Scientist: The target is an HK97 gp10 family phage protein from Cohnella: MKLEQHELTRTVKGKIMEAERKFGKLCDELLLKYGPIAAEKQLDVEIALHRTGHDSFTPYYRSGITMDVSRKGGKSDTHRVVIWECQREFLGIPTKRNLPGSKVIGEYMDEPYEQVAQELIKRLESYLKD

The starting design is a 78-residue minibinder: MTEREKMYEYLRRVERRKRRKLKELMRAGPGDERTRREFLRLKRNYLHILRLLVVKFGFEPDGFEREVIAWAREVYGE

Predicted complex (target, then binder):
């Protein structure tokens, strides 16, 4: 769901931060539940919320979940879910410059929490099924 | 052992492994950009594991976490 600059309100920031908190808690719960099981099968699992800064409305801020699964001595398989992402646009074109007339645009994930949770669980369980 | 004990022992094993890797990187000194990114990723992951140990299991950290944070700040400006 794309949000224009005038929609980037304190209420929306609160919604983003609450989603990040809920997904961070989910990551912790999944790691605690599946980490020991994966370790018995020689799999290393890392599941964490990542944020690129402190202010959700800073251009190029990104938050999301990263799940990394690897076998000992093997390559990692990485899965990412983006929660929120900001960028700066001038006339609809992304830019790194703070040009006069440029604006901050945000994109919030489309998927509901429960769908993401179920997809992460399904992916973890698929790794554990040999 | 109980599920809680399995979770605790798992986190402790991960903490010890990541602690060892962090000590090796700090002993080697600053590296190139690839090494910097890997160190900072490892630091974040270590601190995340340690937070779970502290918050969920009452583990008492021994100050290594502050050493890692200080080293990253001094060496990489992070």
């Amino acid at each position: 769901m794309k949000l224009e600059q005038h929609e980037l309100t304190r209420t929306v920031k609160g919604k983003i931060m609450e989603a990040e908190r809920k997904f961070g808690k989910l990551c912790d719960e999944l790691l605690l539940k599946y980490g020991p099981i994966a370790a018995e099968k020689q799999l290393d699992v890392e599941i964490a919320l990542h944020r690129t800064g402190h202010d959700s409305f800073t251009p190029y801020y990104r938050s999301g979940i990263t799940m990394d699964v690897s076998r000992k001595g093997g390559k990692s398989d990485t899965h990412r879910v983006v929660i929120w992402e900001c960028q700066r646009e001038f006339l609809g074109i992304p830019t790194k410059r703070n040009l006069p007339g440029s604006k901050v645009i945000g994109e919030y994930m489309d998927e509901p929490y429960e769908q993401v949770a179920q997809e992460l669980i399904k992916r973890l369980e698929s790794y554990l099924k040999d | 052992m109980t599920e809680r004990e399995k979770m605790y022992e798992y986190l402790r094993r991960v903490e010890r492994r990541k602690r060892r890797k962090l000590k090796e990187l700090m002993r080697a000194g600053p590296g190139d950009e690839r090494t910097r990114r890997e160190f900072l990723r490892l630091k974040r992951n270590y601190l995340h594991i340690l937070r779970l140990l502290v918050v969920k299991f009452g583990f008492e950290p021994d100050g290594f976490e502050r050493e890692v944070i200080a080293w990253a700040r001094e060496v990489y400006g992070e």

How does it sit?

Colleague: Every structure and binding outcome here is computed, and none is measured. On the binder's first helix, M7 and L11 rest against target L32, Y10 covers target G35, P36 and A39, and R17 and K18 form salt bridges with target D44 and E46. On its second helix, N45 lies against target E46, H48 touches target A48, and H48, R51 and L52 gather around target D28.

Scientist: Is binding lower or higher after the binder substitutions L11N and N45L?

Colleague: Far lower, by prediction. No reliable pose emerges, so the old contacts with target L32 and E46 have no clear successors. Polar asparagine is plausibly a poor partner for L32, though either substitution could be responsible.

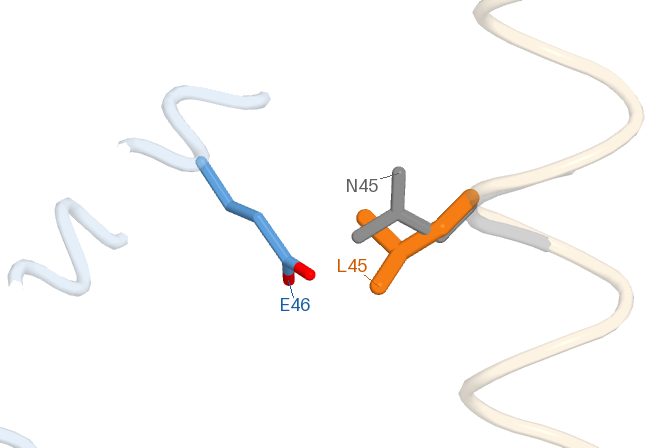
N45L beside target E46, with the mutant laid onto the earlier pose; old side chains are gray, new ones orange and target residues blue. These views use one predicted model apiece and draw its polar contacts as dashes; the description keeps to bonds found in a majority of the models.

Scientist: I'm curious whether M7Q with A72S holds the target more firmly.

Colleague: Yes, much more firmly in the model, and this becomes the template, the design we build on. Q7 lies against target L32 as methionine did, and position 72, on the third helix, has no lasting target contact either way. Binder K18 gains a bridge to target D44, while binder R51 loses its bridge to D28. That hardly explains so large a gain.

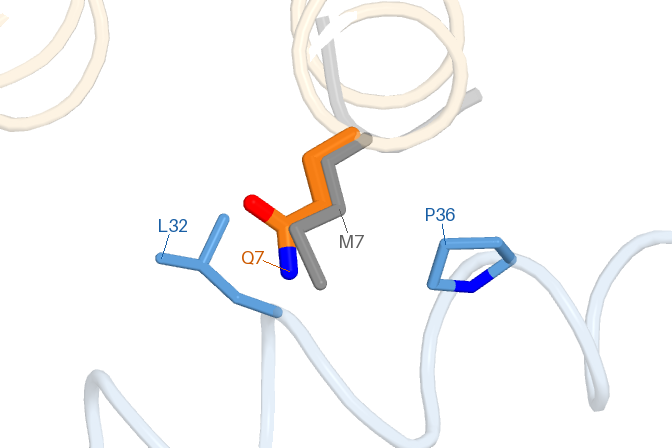
M7Q with target L32 and P36.

Scientist: Would K6I and R44K tighten or loosen the grip?

Colleague: Neither, the prediction says. I6 and K44 settle against target P36 and H50, which their predecessors only graze, while binder K18 loses its bridge to D44. The template stays.

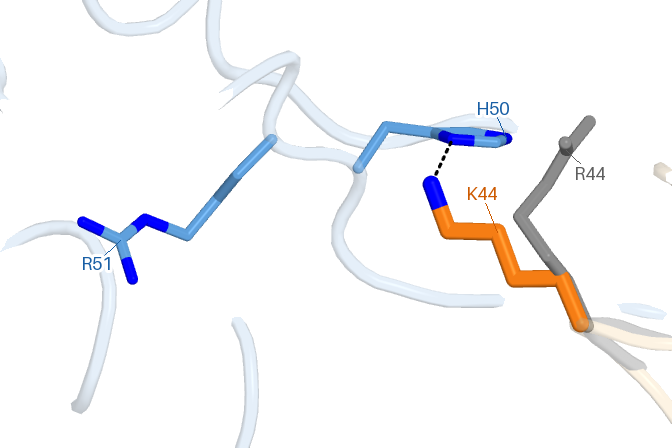
R44K with target H50 and R51.

Scientist: What would you anticipate from V55E with W71Y?

Colleague: A predicted improvement, making this the new template. Neither position, on the second and third helices, touches the target consistently before or after. Binder R51 regains its bridge to target D28, so the effect may be indirect.

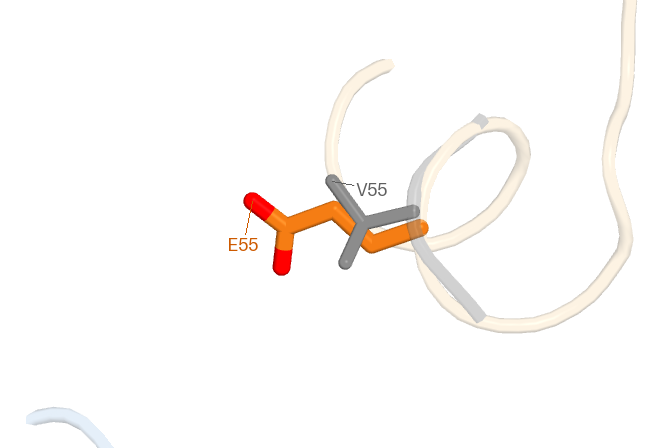
V55E, with no target residue near enough to draw.

Scientist: Is binding lower or higher after K6R and E15Y?

Colleague: Essentially the same, as computed. R6 leans more fully on target P36 than lysine does, and position 15 stays out of the interface. Extra contact at this edge seems to add little, and neither substitution is kept.

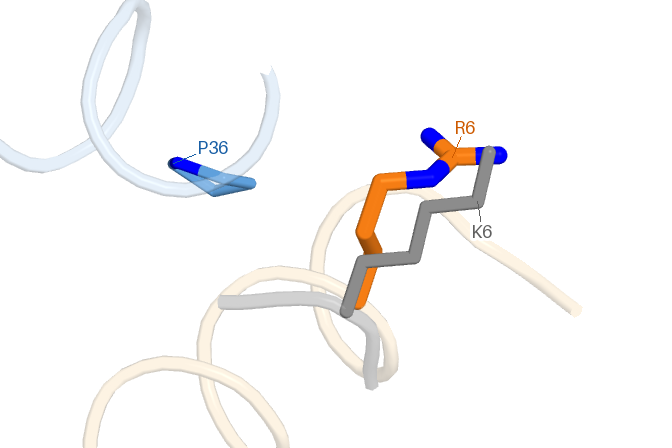
R6 replacing K6, beside target P36.

Scientist: Do L11V and K18R leave the target more firmly bound?

Colleague: No, far less firmly, by prediction. V11 still meets target L32 and R18 still pairs with E46, but the pose shifts. Binder Y10 gains a hydrogen bond to the backbone of target V45 and binder F57 reaches L32, while the bridge from binder R51 to D28 breaks. Shorter valine may need the binder to move to keep its contact.

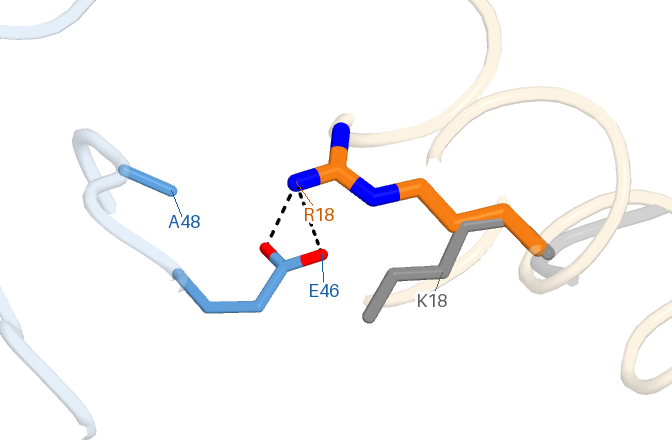
K18R with target E46 and A48, the old binder laid onto the new pose.

Scientist: Would R17K with N45E tighten or loosen the grip?

Colleague: Loosen it, in the model. K17 preserves the bridge to target D44, but E45 puts a negative charge beside target E46, where asparagine is neutral. Repulsion is the likelier cause.

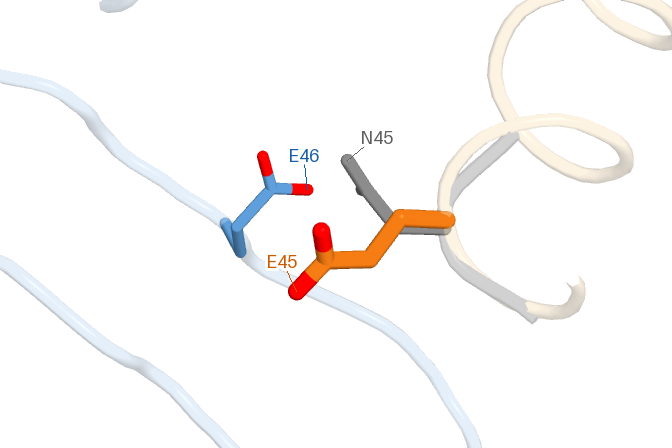
N45E beside target E46.

Scientist: What do you expect if K18R comes with N45S?

Colleague: Essentially no predicted change, so the template stands. R18 bridges both target D44 and E46, while the smaller S45 only brushes E46. Arginine appears acceptable at 18, which points to L11V in the earlier decline.

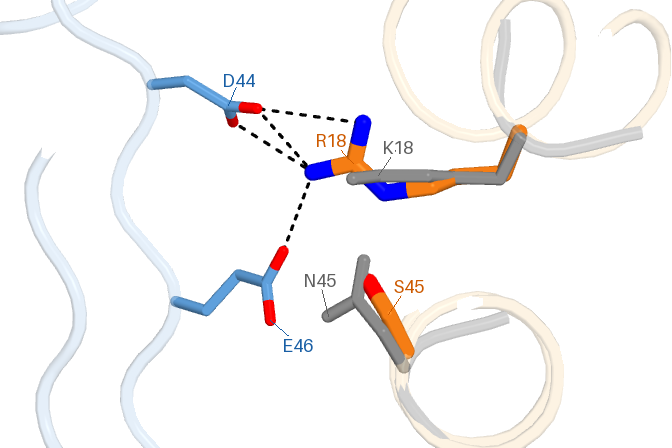
K18R and N45S with target D44 and E46.

Scientist: Is binding lower or higher after Y10E and I49V?

Colleague: The model puts it far lower. E10 keeps target G35 and P36 but loses A39 and brings negative charge near D44. V49, on the second helix, gives up a faint contact with target L31. New bridges from binder K6 and R13 to target E40 and D44 don't make up for it. I suspect the missing ring, since the small side chains of this patch leave room for a broad, flat partner.

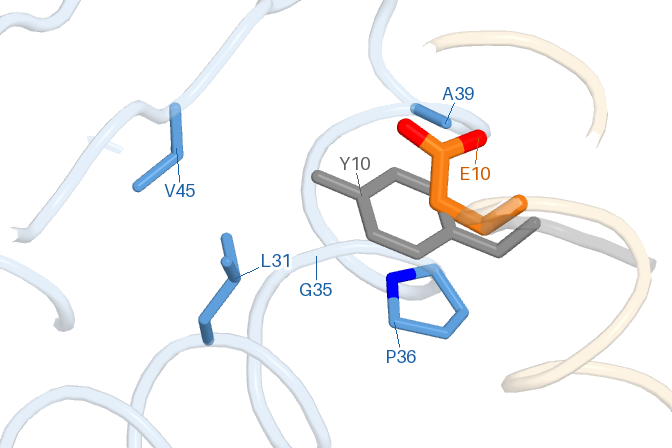
Y10E with target L31, G35, P36, A39 and V45.

Scientist: I wonder whether Y10N with N45Y binds more firmly.

Colleague: No, the predicted hold is much weaker. N10 also loses target A39, this time without adding charge. Y45 spreads over target E46 and A48, while binder H48 loses A48 and binder R51 loses D28, despite some gains along the first helix. Both the lost ring at 10 and crowding at 45 could contribute.

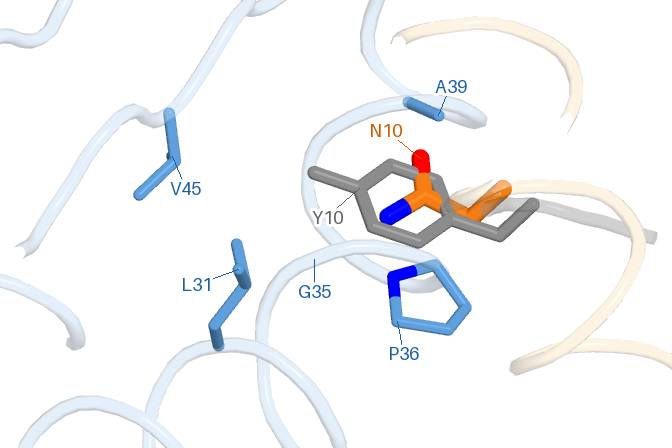
Y10N with target L31, G35, P36, A39 and V45.

Scientist: Would R17N and I49L tighten or loosen the grip?

Colleague: Loosen it greatly, by prediction. Short, neutral N17 drops the salt bridge to target D44, L49 loses the light touch on L31, and binder N45 comes off E46. The missing charge seems the main cost, though it isn't isolated.

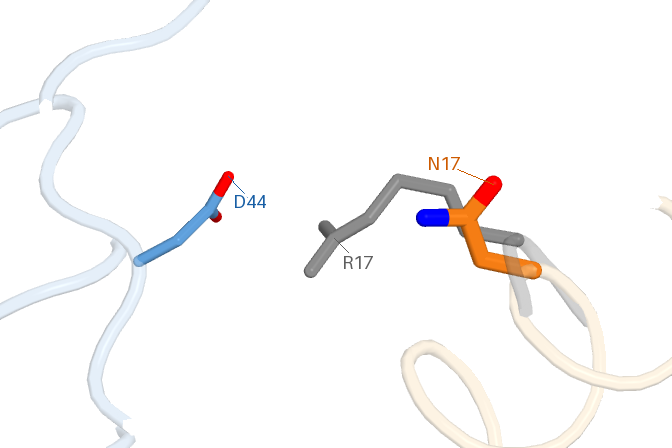
R17N with target D44.

Scientist: What outcome would you anticipate for Q7I with Y10F?

Colleague: About the same computed binding, with no change of template. I7 rests on target L32 as glutamine does. F10 covers G35, P36 and A39 and adds L31, suggesting that the ring matters more than tyrosine's hydroxyl.

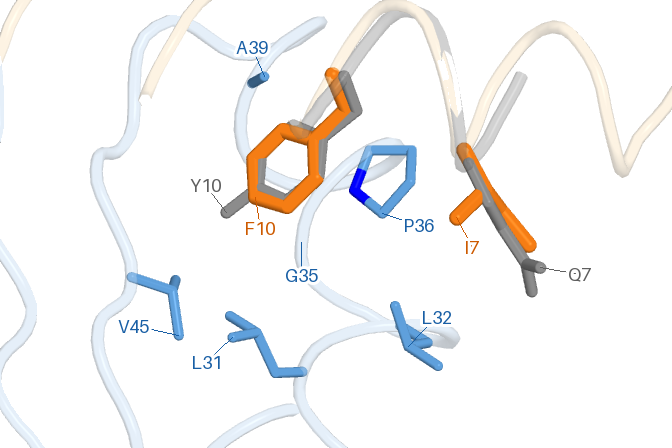
Y10F and Q7I with target L31, L32, G35, P36, A39 and V45.

Scientist: Is binding lower or higher after Q7M and L52N?

Colleague: Predicted to be far lower, with no dependable pose. The starting design docks with methionine at 7, so suspicion falls on L52N. Leucine lies against target D28, and polar asparagine may not supply the same packing, though undoing M7Q could cost something too.

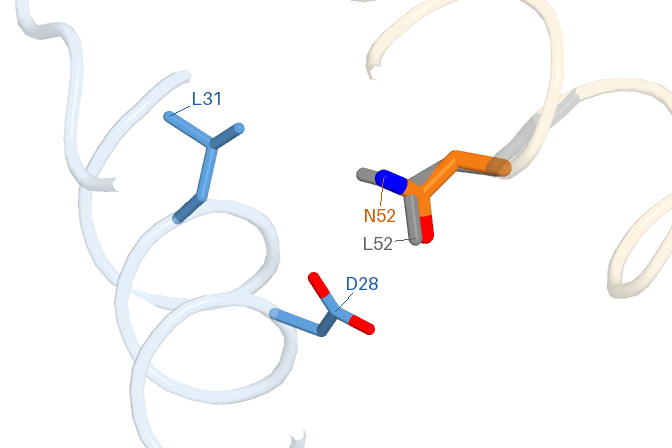
L52N with target D28 and L31, the mutant laid onto the earlier pose.

Scientist: Is the target held more firmly with R41K and N45F?

Colleague: No, less firmly in the model. R41, on the second helix, bridges both target E46 and D68, whereas lysine keeps only D68. F45 adds target L31 to its contact with E46. Arginine's broad charged tip may be better at spanning two acids, or the ring may be too bulky.

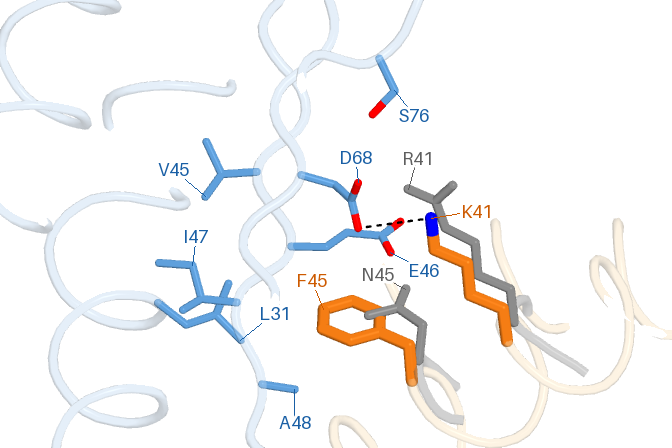
N45F and R41K with target L31, V45, E46, I47, A48, D68 and S76.

Scientist: Would Q7E with I49M tighten or loosen the grip?

Colleague: It is expected to loosen sharply. E7 still meets target L32, and M49 presses on L31 more fully than isoleucine, so the contacts don't explain it. A charge against leucine may be costly, or methionine may fit poorly.

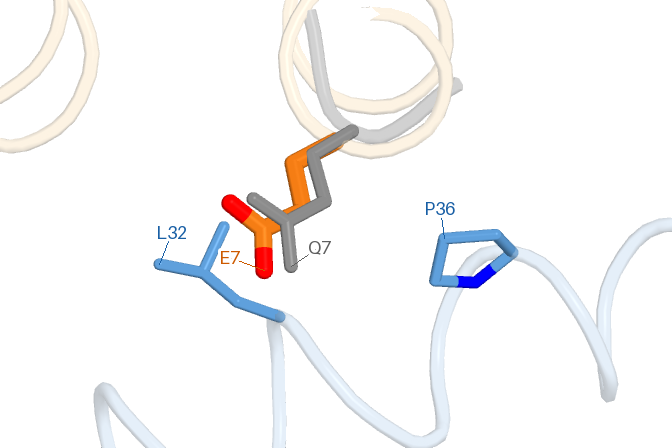
Q7E with target L32 and P36.

Scientist: What would you anticipate from L11M with R44E?

Colleague: A predicted decline. M11 stays on target L32, and E44 hydrogen-bonds to target H50 where arginine lay against it. Binder F57 reaches L32, but binder N45 loses E46. Reversing a charge opposite this acidic surface may hurt, as may replacing leucine.

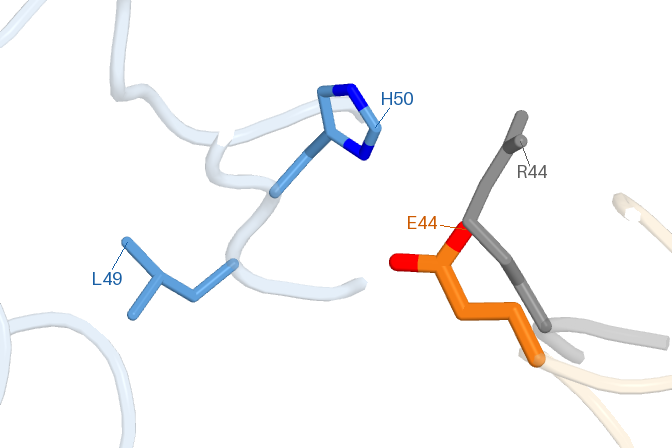
R44E with target L49 and H50.

Scientist: Which design is best overall?

Colleague: The template carrying M7Q, A72S, V55E and W71Y, which has a confidently modelled interface and is predicted to bind far better than the start: MTEREKQYEYLRRVERRKRRKLKELMRAGPGDERTRREFLRLKRNYLHILRLLVEKFGFEPDGFEREVIAYSREVYGE

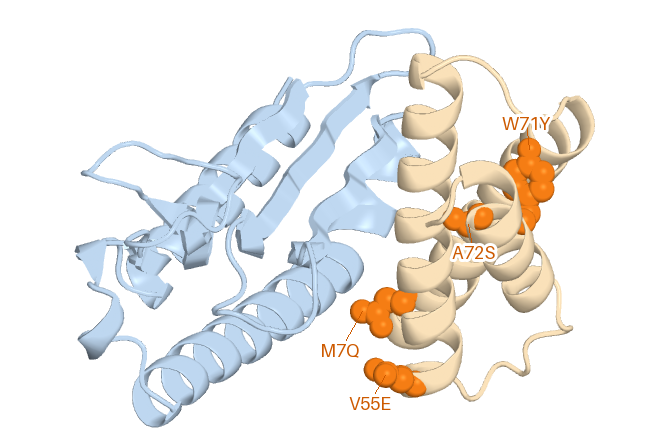
The final complex, with the target pale blue, the binder pale orange and side chains that differ from the start as orange spheres.

Scientist: So what does this target want from a binder?

Colleague: The substitutions come in pairs, so single positions are inferences. On the target's helix, the predictions favor an aromatic ring at binder position 10 over G35, P36 and A39, leucine at 11 and an uncharged residue at 7 against L32, and leucine at 52 beside D28, with binder H48 and R51 as polar partners for that acid. On the target's strands, they favor positive charges facing D44, E46 and D68: arginine at 17 and 41, and lysine or arginine at 18. Position 45 seems best small and neutral, and 49 is safest left as isoleucine. They disfavor shortening the side chains at 10, 11 and 17, making 52 polar, and placing acids at 7, 10, 44 or 45.